Reshaping a nanobody against a DUF739 family protein

The starting design is a nanobody of 123 residues that sits against helices and loops of its target, a DUF739 family protein. Every structure and outcome here is a computational prediction, and none comes from an assay.

Target sequence: MTNTVRLNERIKKFGLKKGWIADRLHLSSYGFRRKLWNKSQFKAGEIKMLCELLGIVSLEEISGIFFNDDVDEKTT

Starting design: EVQLLESGGGEVQPGGSLRLSCAASGFTNNYAFESWYRQAPGKQREWVSVIFGSGRTHYAESVKGRFTISRDNAKNTLYLQMSSLRAEDTAVYYCVRLEIIDVGGRVVMRNYWGQGTLVTVKP

Here is the predicted structure of the unmutated complex.
Amino acid sequence: MTNTVRLNERIKKFGLKKGWIADRLHLSSYGFRRKLWNKSQFKAGEIKMLCELLGIVSLEEISGIFFNDDVDEKTT
Amino acid sequence: EVQLLESGGGEVQPGGSLRLSCAASGFTNNYAFESWYRQAPGKQREWVSVIFGSGRTHYAESVKGRFTISRDNAKNTLYLQMSSLRAEDTAVYYCVRLEIIDVGGRVVMRNYWGQGTLVTVKP
Repeated sequence: MTNTVRLNERIKKFGLKKGWIADRLHLSSYGFRRKLWNKSQFKAGEIKMLCELLGIVSLEEISGIFFNDDVDEKTT
Repeated sequence: EVQLLESGGGEVQPGGSLRLSCAASGFTNNYAFESWYRQAPGKQREWVSVIFGSGRTHYAESVKGRFTISRDNAKNTLYLQMSSLRAEDTAVYYCVRLEIIDVGGRVVMRNYWGQGTLVTVKP
């Protein structure tokens, strides 16, 4: 699951527009927002592109933003 | 069997150059990120540079303009060309391969580390 708060904060820090990011991922703005809010899941290629665009390069950052299973593990 | 084998470390004078290599075997994933990390004595391990499967690269601010990451896909080998070396670049350098895979509608992350190669820049 994606940590929506951390990802949004990173987008704001980099000053990128969500519409522009969506275009780079080959998604509509709506499609991107659905994934951002965990209504749909990012694919591996989309995560890789986000890491490239937003400078998410450390293992802790990647894991904490895109592989945040703590929410699912705690609810189950 | 998956293996990462670093080489090219050694002793060098300030301002000198070294080229680190990391030969990878047993990897079949097309979505790997390949990175260099380093750990100086008494300090935490730090990220140095990354190259993505697309060929795009990123660098830590402390090494921009001095280090160049590259990859030879035919040899499955990652490189770090280091120039204008400084005493603060003294560290054990590790190559890391990160795989991100789509599996059954889920995304899984896997990471692999080499054993490291020592770079010493004389004071």

Residues are numbered sequentially along each chain, not by an antibody scheme. The binder's CDR3 loop covers a hydrophobic patch formed by target Ala44, Ile47, Leu59, Ile62 and Phe67, while CDR2 meets target Cys51, Glu52 and Val57. Framework residues add contacts with target Val57 and Leu59. Each round alters the working design, the best so far, and its swaps are carried forward only if the prediction improves.

Round 1. Binder Val107 rests on target Ala44, Ile47 and Phe67. What happens with threonine in place of Val107?

Prediction: Modelled affinity is about the same, so valine stays. Threonine keeps those contacts and adds a hydrogen bond to the backbone of target Phe42. That bond may just repay the cost of burying a hydroxyl.

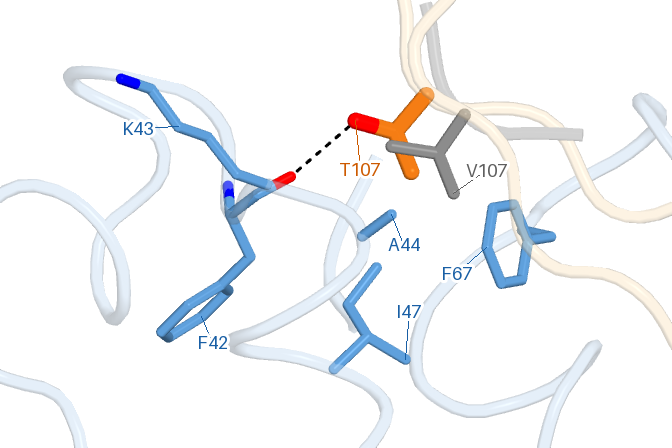
Threonine in place of Val107 near target Phe42, Ala44, Ile47 and Phe67, with the old side chain gray, the new one orange and target residues blue. Throughout, dashed lines are the polar contacts of just the one model drawn; some don't hold up in repeat predictions, and the text doesn't count them.

Round 2. Binder Asn30 and Ala32 graze target Lys48, Leu98 meets target Leu59, and Met109 lies on target Ile62, Ser63 and Phe67. How does the design fare with tryptophan in place of Ala32 and tyrosine in place of each of Asn30, Leu98 and Met109?

Prediction: The modelled interface deteriorates. Trp32 reaches target Ile47, Lys48, Cys51 and Ile62, but Tyr109 misses target Ser63, and Phe52 leaves target Cys51. The added bulk may displace neighbours that already fit.

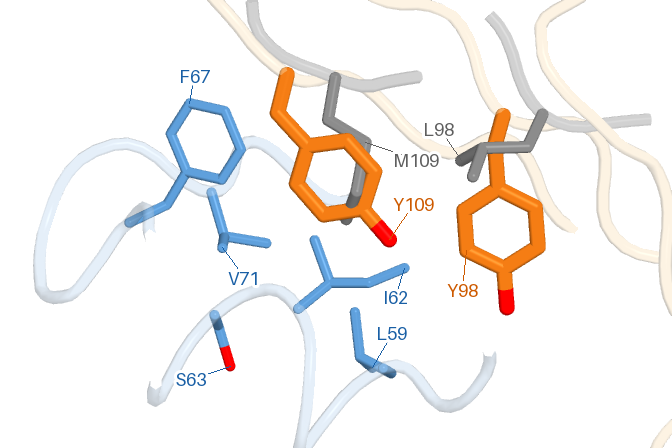
Tyrosines in place of Met109 and Leu98, near target Leu59, Ile62, Ser63 and Phe67.

Round 3. Binder Leu98 leans on target Leu59. Does isoleucine in place of Leu98 matter?

Prediction: Expected binding is essentially unchanged, and leucine stays. Isoleucine touches the same residue, suggesting that either aliphatic shape suits this spot.

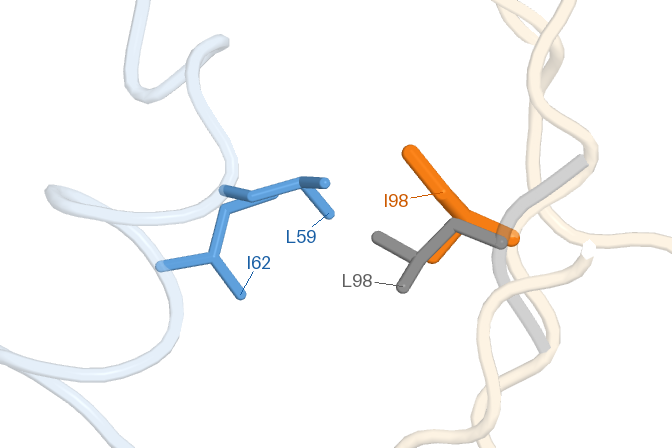
Isoleucine in place of Leu98, beside target Leu59 and Ile62.

Round 4. Binder Phe52 spans target Cys51, Glu52 and Val57, while Val108 only brushes target Phe67. What follows from histidine in place of Phe52 and methionine in place of Val108?

Prediction: Computed affinity is lower. His52 retains only target Glu52, Met108 stays peripheral, and Asp102 loses its hold on target Ala44. A smaller, more polar ring probably covers the cysteine and valine less well, though the two swaps are not tested apart.

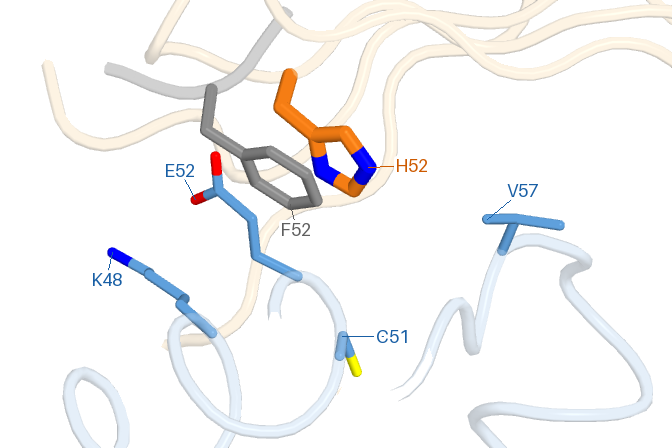
Histidine in place of Phe52, near target Cys51, Glu52 and Val57.

Round 5. Binder Tyr31 skims target Lys48, Phe52 and Ser54 meet target Glu52, and Asp102 lies against target Lys43 and bonds to the Ala44 backbone. What about serine in place of Tyr31, histidine in place of Phe52, asparagine in place of Ser54 and leucine in place of Asp102?

Prediction: This design is less likely to bind, by the model. Asn54 preserves a hydrogen bond to target Glu52, but His52 again covers less surface. Leu102, whose side chain cannot hydrogen bond, loses contact. Either loss could contribute.

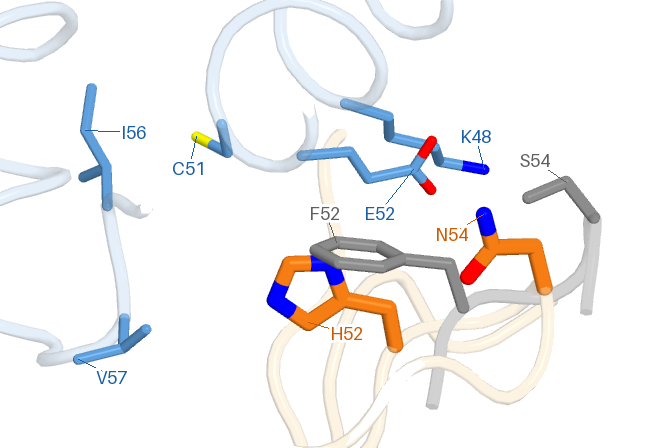
Histidine in place of Phe52 and asparagine in place of Ser54, near target Cys51, Glu52 and Val57.

Round 6. Binder Ala32 in CDR1 hardly reaches target Lys48, and Met109 covers target Ile62, Ser63 and Phe67. What comes of proline in place of Ala32 and leucine in place of Met109?

Prediction: The pair is predicted to boost binding, and both swaps join the working design. Pro32 makes no lasting contact, Leu109 sits on target Ser63 and Phe67, and Ile100 gains target Ile47. The contacts alone do not explain the gain, although both new residues are less flexible and may help preset the loops.

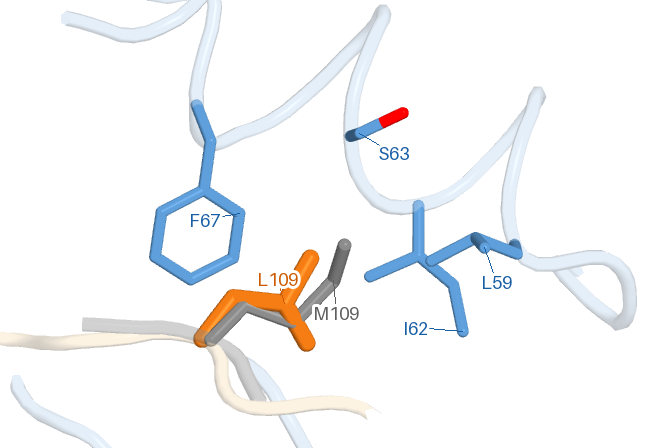
Leucine in place of Met109, near target Ile62, Ser63 and Phe67.

Round 7. Binder Asn111, late in CDR3, touches target Leu59. What does alanine in place of Asn111 do?

Prediction: The modelled interface improves, and alanine is kept. It touches target Leu59 and Glu73, and its backbone hydrogen bonds to those of Asp72 and Lys74 in the target's strand. In the framework, Leu4 gains a backbone hydrogen bond to target Thr76, and Arg45 a salt bridge to target Glu73. The small side chain plausibly helps the strand settle alongside CDR3.

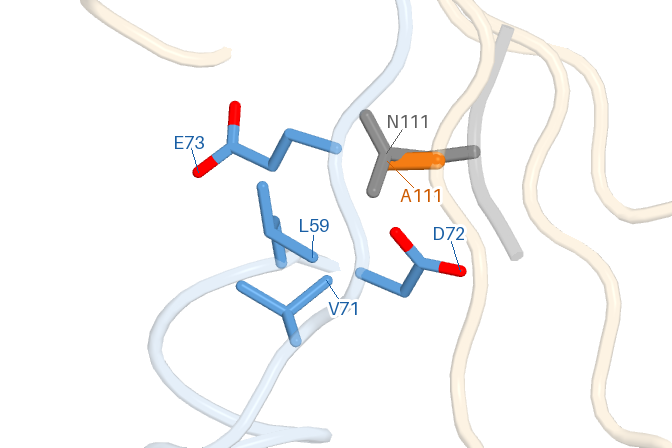
Alanine in place of Asn111, near target Leu59, Asp72 and Glu73.

Round 8. Binder Gly53 grazes target Glu52, while Ile100, Val107 and Leu109 surround target Phe67 and reach the nearby helices. How about glutamate in place of Gly53, valine in place of both Ile100 and Leu109, and leucine in place of Val107?

Prediction: Modelled affinity is lower. Val100 gives up target Ile47 and Lys48, Val109 gives up target Leu59, Ile62 and Ser63, and Leu107 leaves target Phe67. Glu53 finds no steady partner. The valines seem too short to fill the patch.

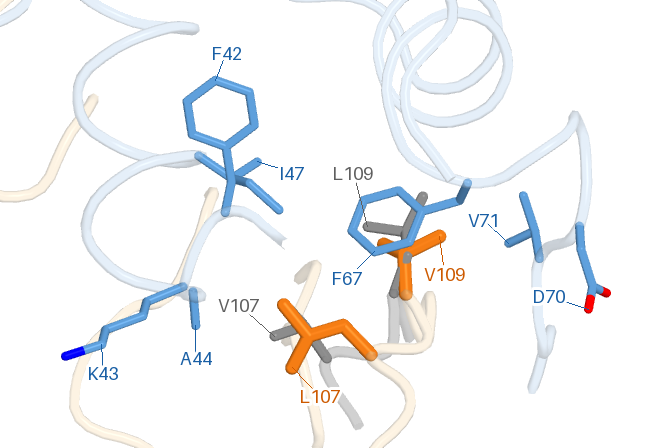
Valine in place of Leu109 and leucine in place of Val107, near target Lys43, Ala44, Phe67 and Val71.

Round 9. Binder Ser54 hydrogen bonds to target Glu52, and Ala111 pairs with the target's strand. What is the effect of tyrosine in place of Ser54 and histidine in place of Ala111?

Prediction: The swaps are predicted to diminish binding. Tyr54 loses the hydrogen bond, and His111 keeps target Leu59 but not the strand pairing. The framework links to target Glu73 and Thr76 also vanish, so a looser strand is one likely cause.

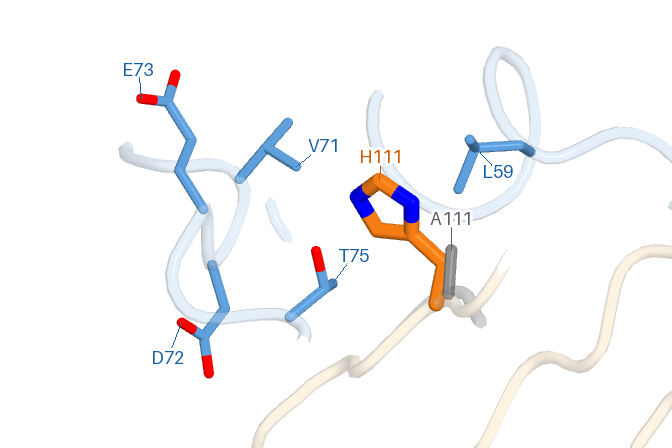
Histidine in place of Ala111, near target Leu59, Asp72 and Glu73.

Round 10. Binder Val50 touches target Val57, Leu98 meets target Leu59, Asp102 now only skims target Ala44, and Tyr112 lies along target Lys74 and Thr76. What happens with threonine in place of Val50, aspartate in place of Leu98, asparagine in place of Asp102 and leucine in place of Tyr112?

Prediction: Computed affinity is far lower. Thr50 holds its contact, but Asp98 scarcely reaches target Leu59, Asn102 disengages and Leu112 loses target Thr76. A charge beside the hydrophobic patch is probably costly.

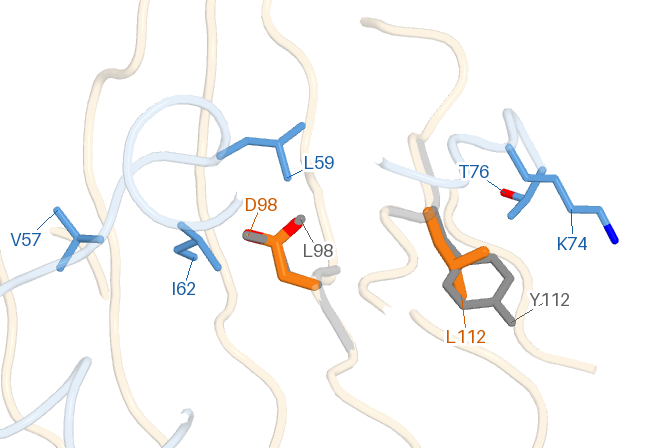
Leucine in place of Tyr112 and aspartate in place of Leu98, near target Leu59, Lys74 and Thr76.

Round 11. Binder Gly53 brushes target Glu52, the hydrogen bond partner of Ser54. Do glutamate in place of Gly53 and glycine in place of Ser54 shift the balance?

Prediction: Binding is about as likely as before, by the model, and neither swap is kept. Glu53 forms a salt bridge with target Lys48 while Gly54 loses contact, so one polar interaction may offset the other.

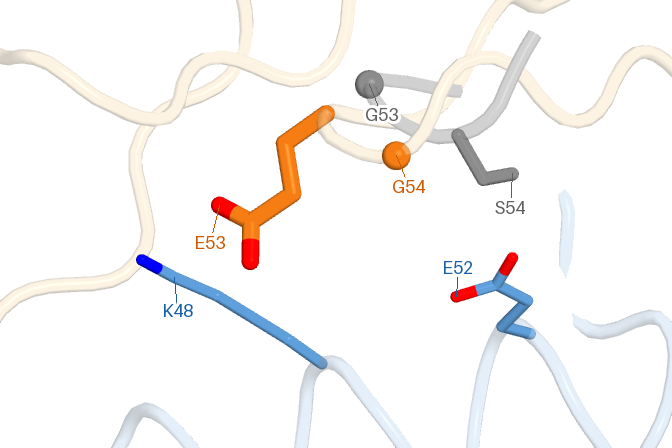
Glutamate in place of Gly53 and glycine in place of Ser54, near target Lys48 and Glu52.

Round 12. Binder Val107 meets target Lys43, Ala44 and Phe67, Val108 grazes that same Phe67, Arg110 forms a salt bridge with target Asp72, and Ala111 pairs with the strand. What of tyrosine in place of both Val107 and Arg110, lysine in place of Val108 and asparagine in place of Ala111?

Prediction: The modelled interface deteriorates sharply. Tyr107 trades target Phe67 for Gln41, and Leu109 loses target Leu59. Lys108 takes over the salt bridge and Asn111 keeps the backbone pairing, so poorer hydrophobic packing may be the trouble.

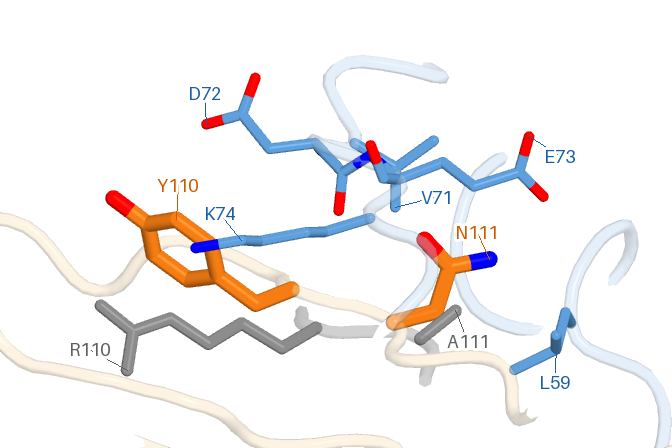
Asparagine in place of Ala111 and tyrosine in place of Arg110, near target Leu59, Asp72, Glu73 and Lys74.

Round 13. Binder Phe52, Ser54 and, faintly, Arg56 contact target Glu52, while Leu109 links the hydrophobic patch to the backbone of target Asp72. What results from valine in place of Phe52, arginine in place of Ser54, tyrosine in place of Arg56 and lysine in place of Leu109?

Prediction: Expected affinity is lower, and the binder shifts on the target. Tyr56 meets target Glu52, but Val52 and Arg54 contribute little contact. Lys109 keeps only target Ser63 and Phe67, perhaps because its charge suits the patch poorly.

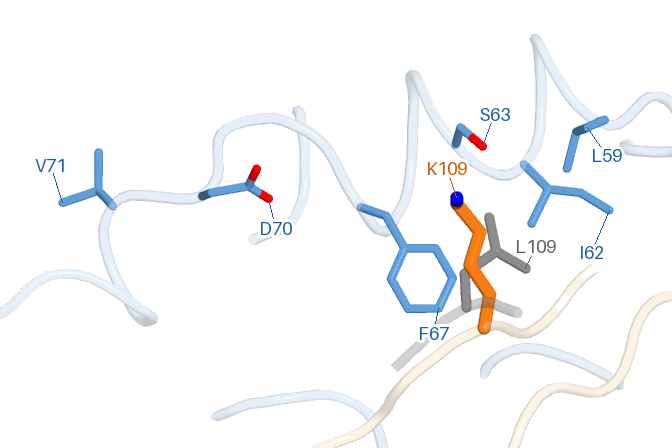
Lysine in place of Leu109, near target Leu59, Ile62, Ser63 and Phe67.

Round 14. Binder Phe52 covers target Cys51, Glu52 and Val57, and Val107 covers target Lys43, Ala44 and Phe67. How does the design respond to glycine in place of both Phe52 and Val107?

Prediction: It is less likely to bind, by the model. Both glycines make only glancing contact. Removing the side chains presumably leaves gaps and loosens the loops.

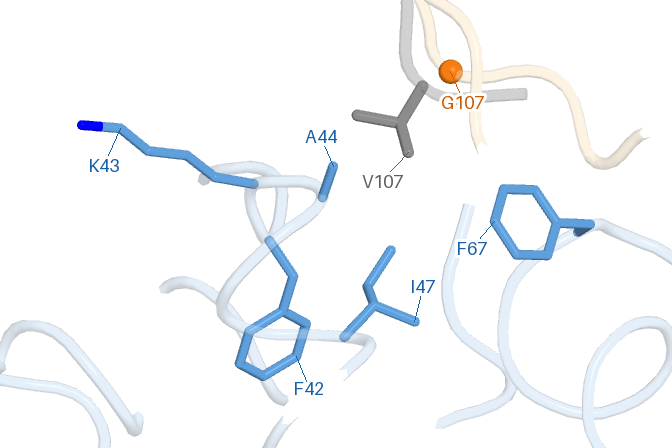
Glycine in place of Val107, near target Lys43, Ala44 and Phe67.

Round 15. Binder Tyr31 skims target Lys48, His58 rests on target Val57, Val107 on target Ala44 and its neighbours, and Ala111 on target Leu59 and Glu73. What follows from alanine in place of Tyr31, lysine in place of His58, tryptophan in place of Val107 and tyrosine in place of Ala111?

Prediction: The set is predicted to diminish binding greatly. Tyr111 preserves the strand pairing, but Trp107 leaves target Lys43 and Ala44 for Gln41 and Phe42, and both Lys58 and Phe52 lose target Val57. Uncovering those spots may outweigh the new contacts.

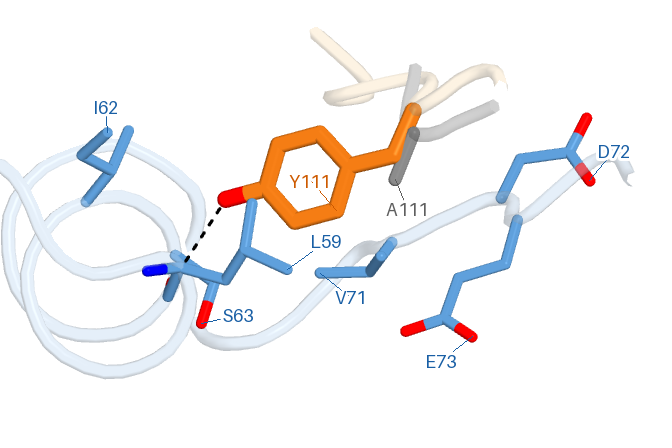
Tyrosine in place of Ala111, near target Leu59, Val71, Asp72 and Glu73.

Round 16. Binder Val50 sits against target Val57, and Tyr112 against target Lys74 and Thr76. What do tryptophan in place of Val50 and aspartate in place of Tyr112 bring?

Prediction: Modelled affinity is much lower. Trp50 adds target Ser58 and Ile62, but Asp112 has no stable partner, and Trp113 loses a hydrogen bond to target Glu73. The strand may prefer a broad ring to a negative charge, though crowding by Trp50 could also matter.

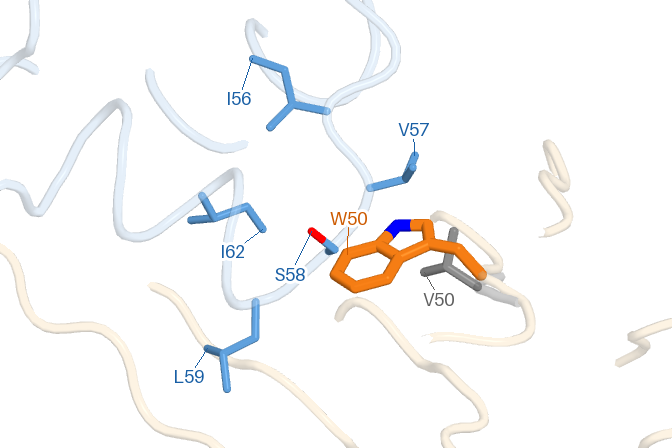
Tryptophan in place of Val50, near target Val57, Ser58 and Ile62.

Round 17. Binder Phe33 touches target Lys48, Cys51 and Ile62, Arg56 grazes target Glu52, His58 meets target Val57, and Val107 meets target Lys43, Ala44 and Phe67. What about isoleucine in place of Phe33, glycine in place of Arg56, asparagine in place of His58 and threonine in place of Val107?

Prediction: Computed affinity is higher, and all four swaps enter the working design. Thr107 lies on target Ala44, Ile47 and Phe67, Asn58 keeps target Val57, and Ile33 and Gly56 make only faint contact. Asp102 regains its bond to target Ala44, and the Tyr31 backbone bonds to target Lys48. The loops may seat better, but no single swap can take the credit.

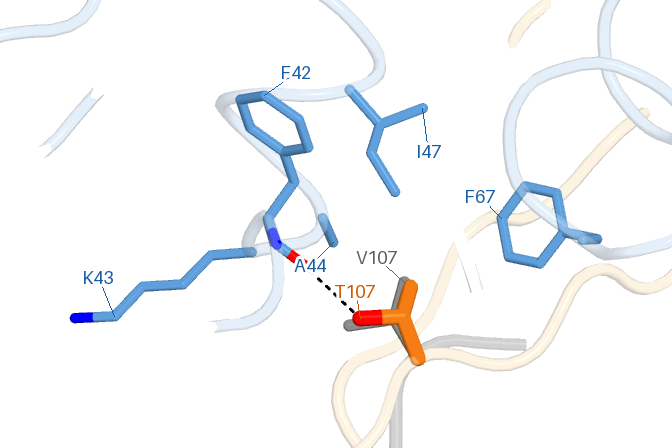
Threonine in place of Val107, near target Ala44, Ile47 and Phe67.

Round 18. Binder Asp102 and Thr107 hold target Ala44, Leu109 joins the hydrophobic patch to target Asp72, and Tyr112 covers target Lys74 and Thr76. What happens with glutamate in place of Asp102, isoleucine in place of Thr107, glutamine in place of Leu109 and valine in place of Tyr112?

Prediction: The design is far less likely to bind, by the model. Glu102 and Val112 disengage, and Ile107 trades target Ile47 for Gln41. Gln109 hydrogen bonds to target Ser63 but loses target Ile62, Val71 and Asp72. CDR3 appears to loosen at both the helix and the strand.

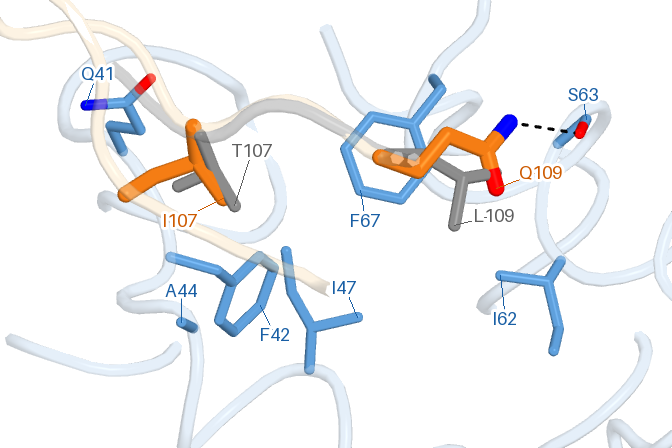
Isoleucine in place of Thr107 and glutamine in place of Leu109, near target Gln41, Ala44, Ser63 and Phe67.

Round 19. Binder Tyr31 bonds through its backbone to target Lys48, and Ile33 just brushes target Lys48 and Ile62. What comes of serine in place of Tyr31 and phenylalanine in place of Ile33?

Prediction: Expected affinity holds roughly level, and neither swap is kept. Ser31 retains the bond, which needs no particular side chain. Phe33 regains target Lys48, Cys51 and Ile62, yet the added contact brings the pair no clear benefit.

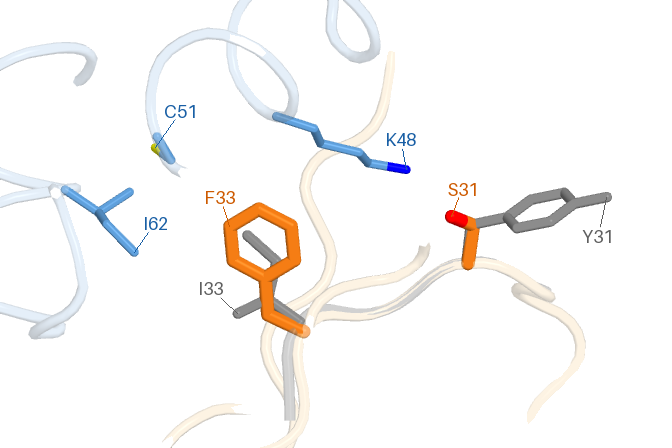
Phenylalanine in place of Ile33 and serine in place of Tyr31, near target Lys48, Cys51 and Ile62.

The best design overall is that of round 17, carrying Pro32, Ile33, Gly56, Asn58, Thr107, Leu109 and Ala111. Its predicted affinity is far higher than the starting design's, and its interface is modelled with confidence.

Final design: EVQLLESGGGEVQPGGSLRLSCAASGFTNNYPIESWYRQAPGKQREWVSVIFGSGGTNYAESVKGRFTISRDNAKNTLYLQMSSLRAEDTAVYYCVRLEIIDVGGRTVLRAYWGQGTLVTVKP

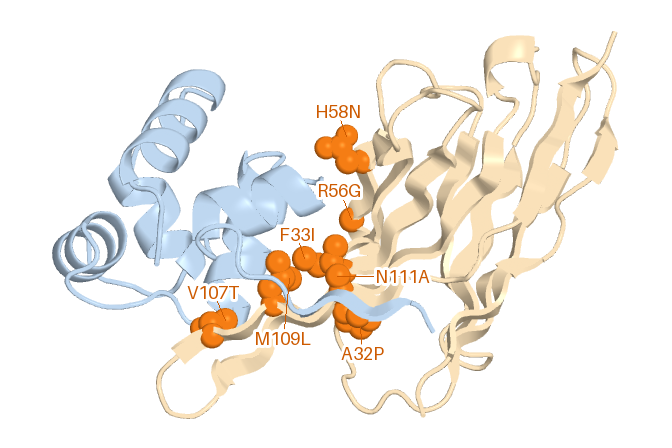
The whole final complex, with the target pale blue, the binder pale orange and side chains that differ from the start as orange spheres.

For this target, the predictions favor a CDR3 that covers the hydrophobic patch and pairs with the strand. The patch suits medium aliphatic side chains: leucine or isoleucine at binder position 98, isoleucine at 100 and leucine at 109, with compact valine or threonine at 107. Binder Asp102 supplies a hydrogen bond to the backbone of target Ala44. Along the strand, the model prefers small Ala111, the only swap to improve the prediction on its own, followed by aromatic Tyr112 and Trp113. In CDR2, it favors the Phe52 ring over target Cys51 and Glu52, with Val50 and Asn58 on target Val57.

The predictions argue against charge at binder positions 98 and 109, bulky rings at 107 and 111, and giving up Phe52 or Tyr112, although these warnings all come from swaps made in combination. They favor side chains that fit while preserving their neighbours' contacts over those that simply touch more of the target.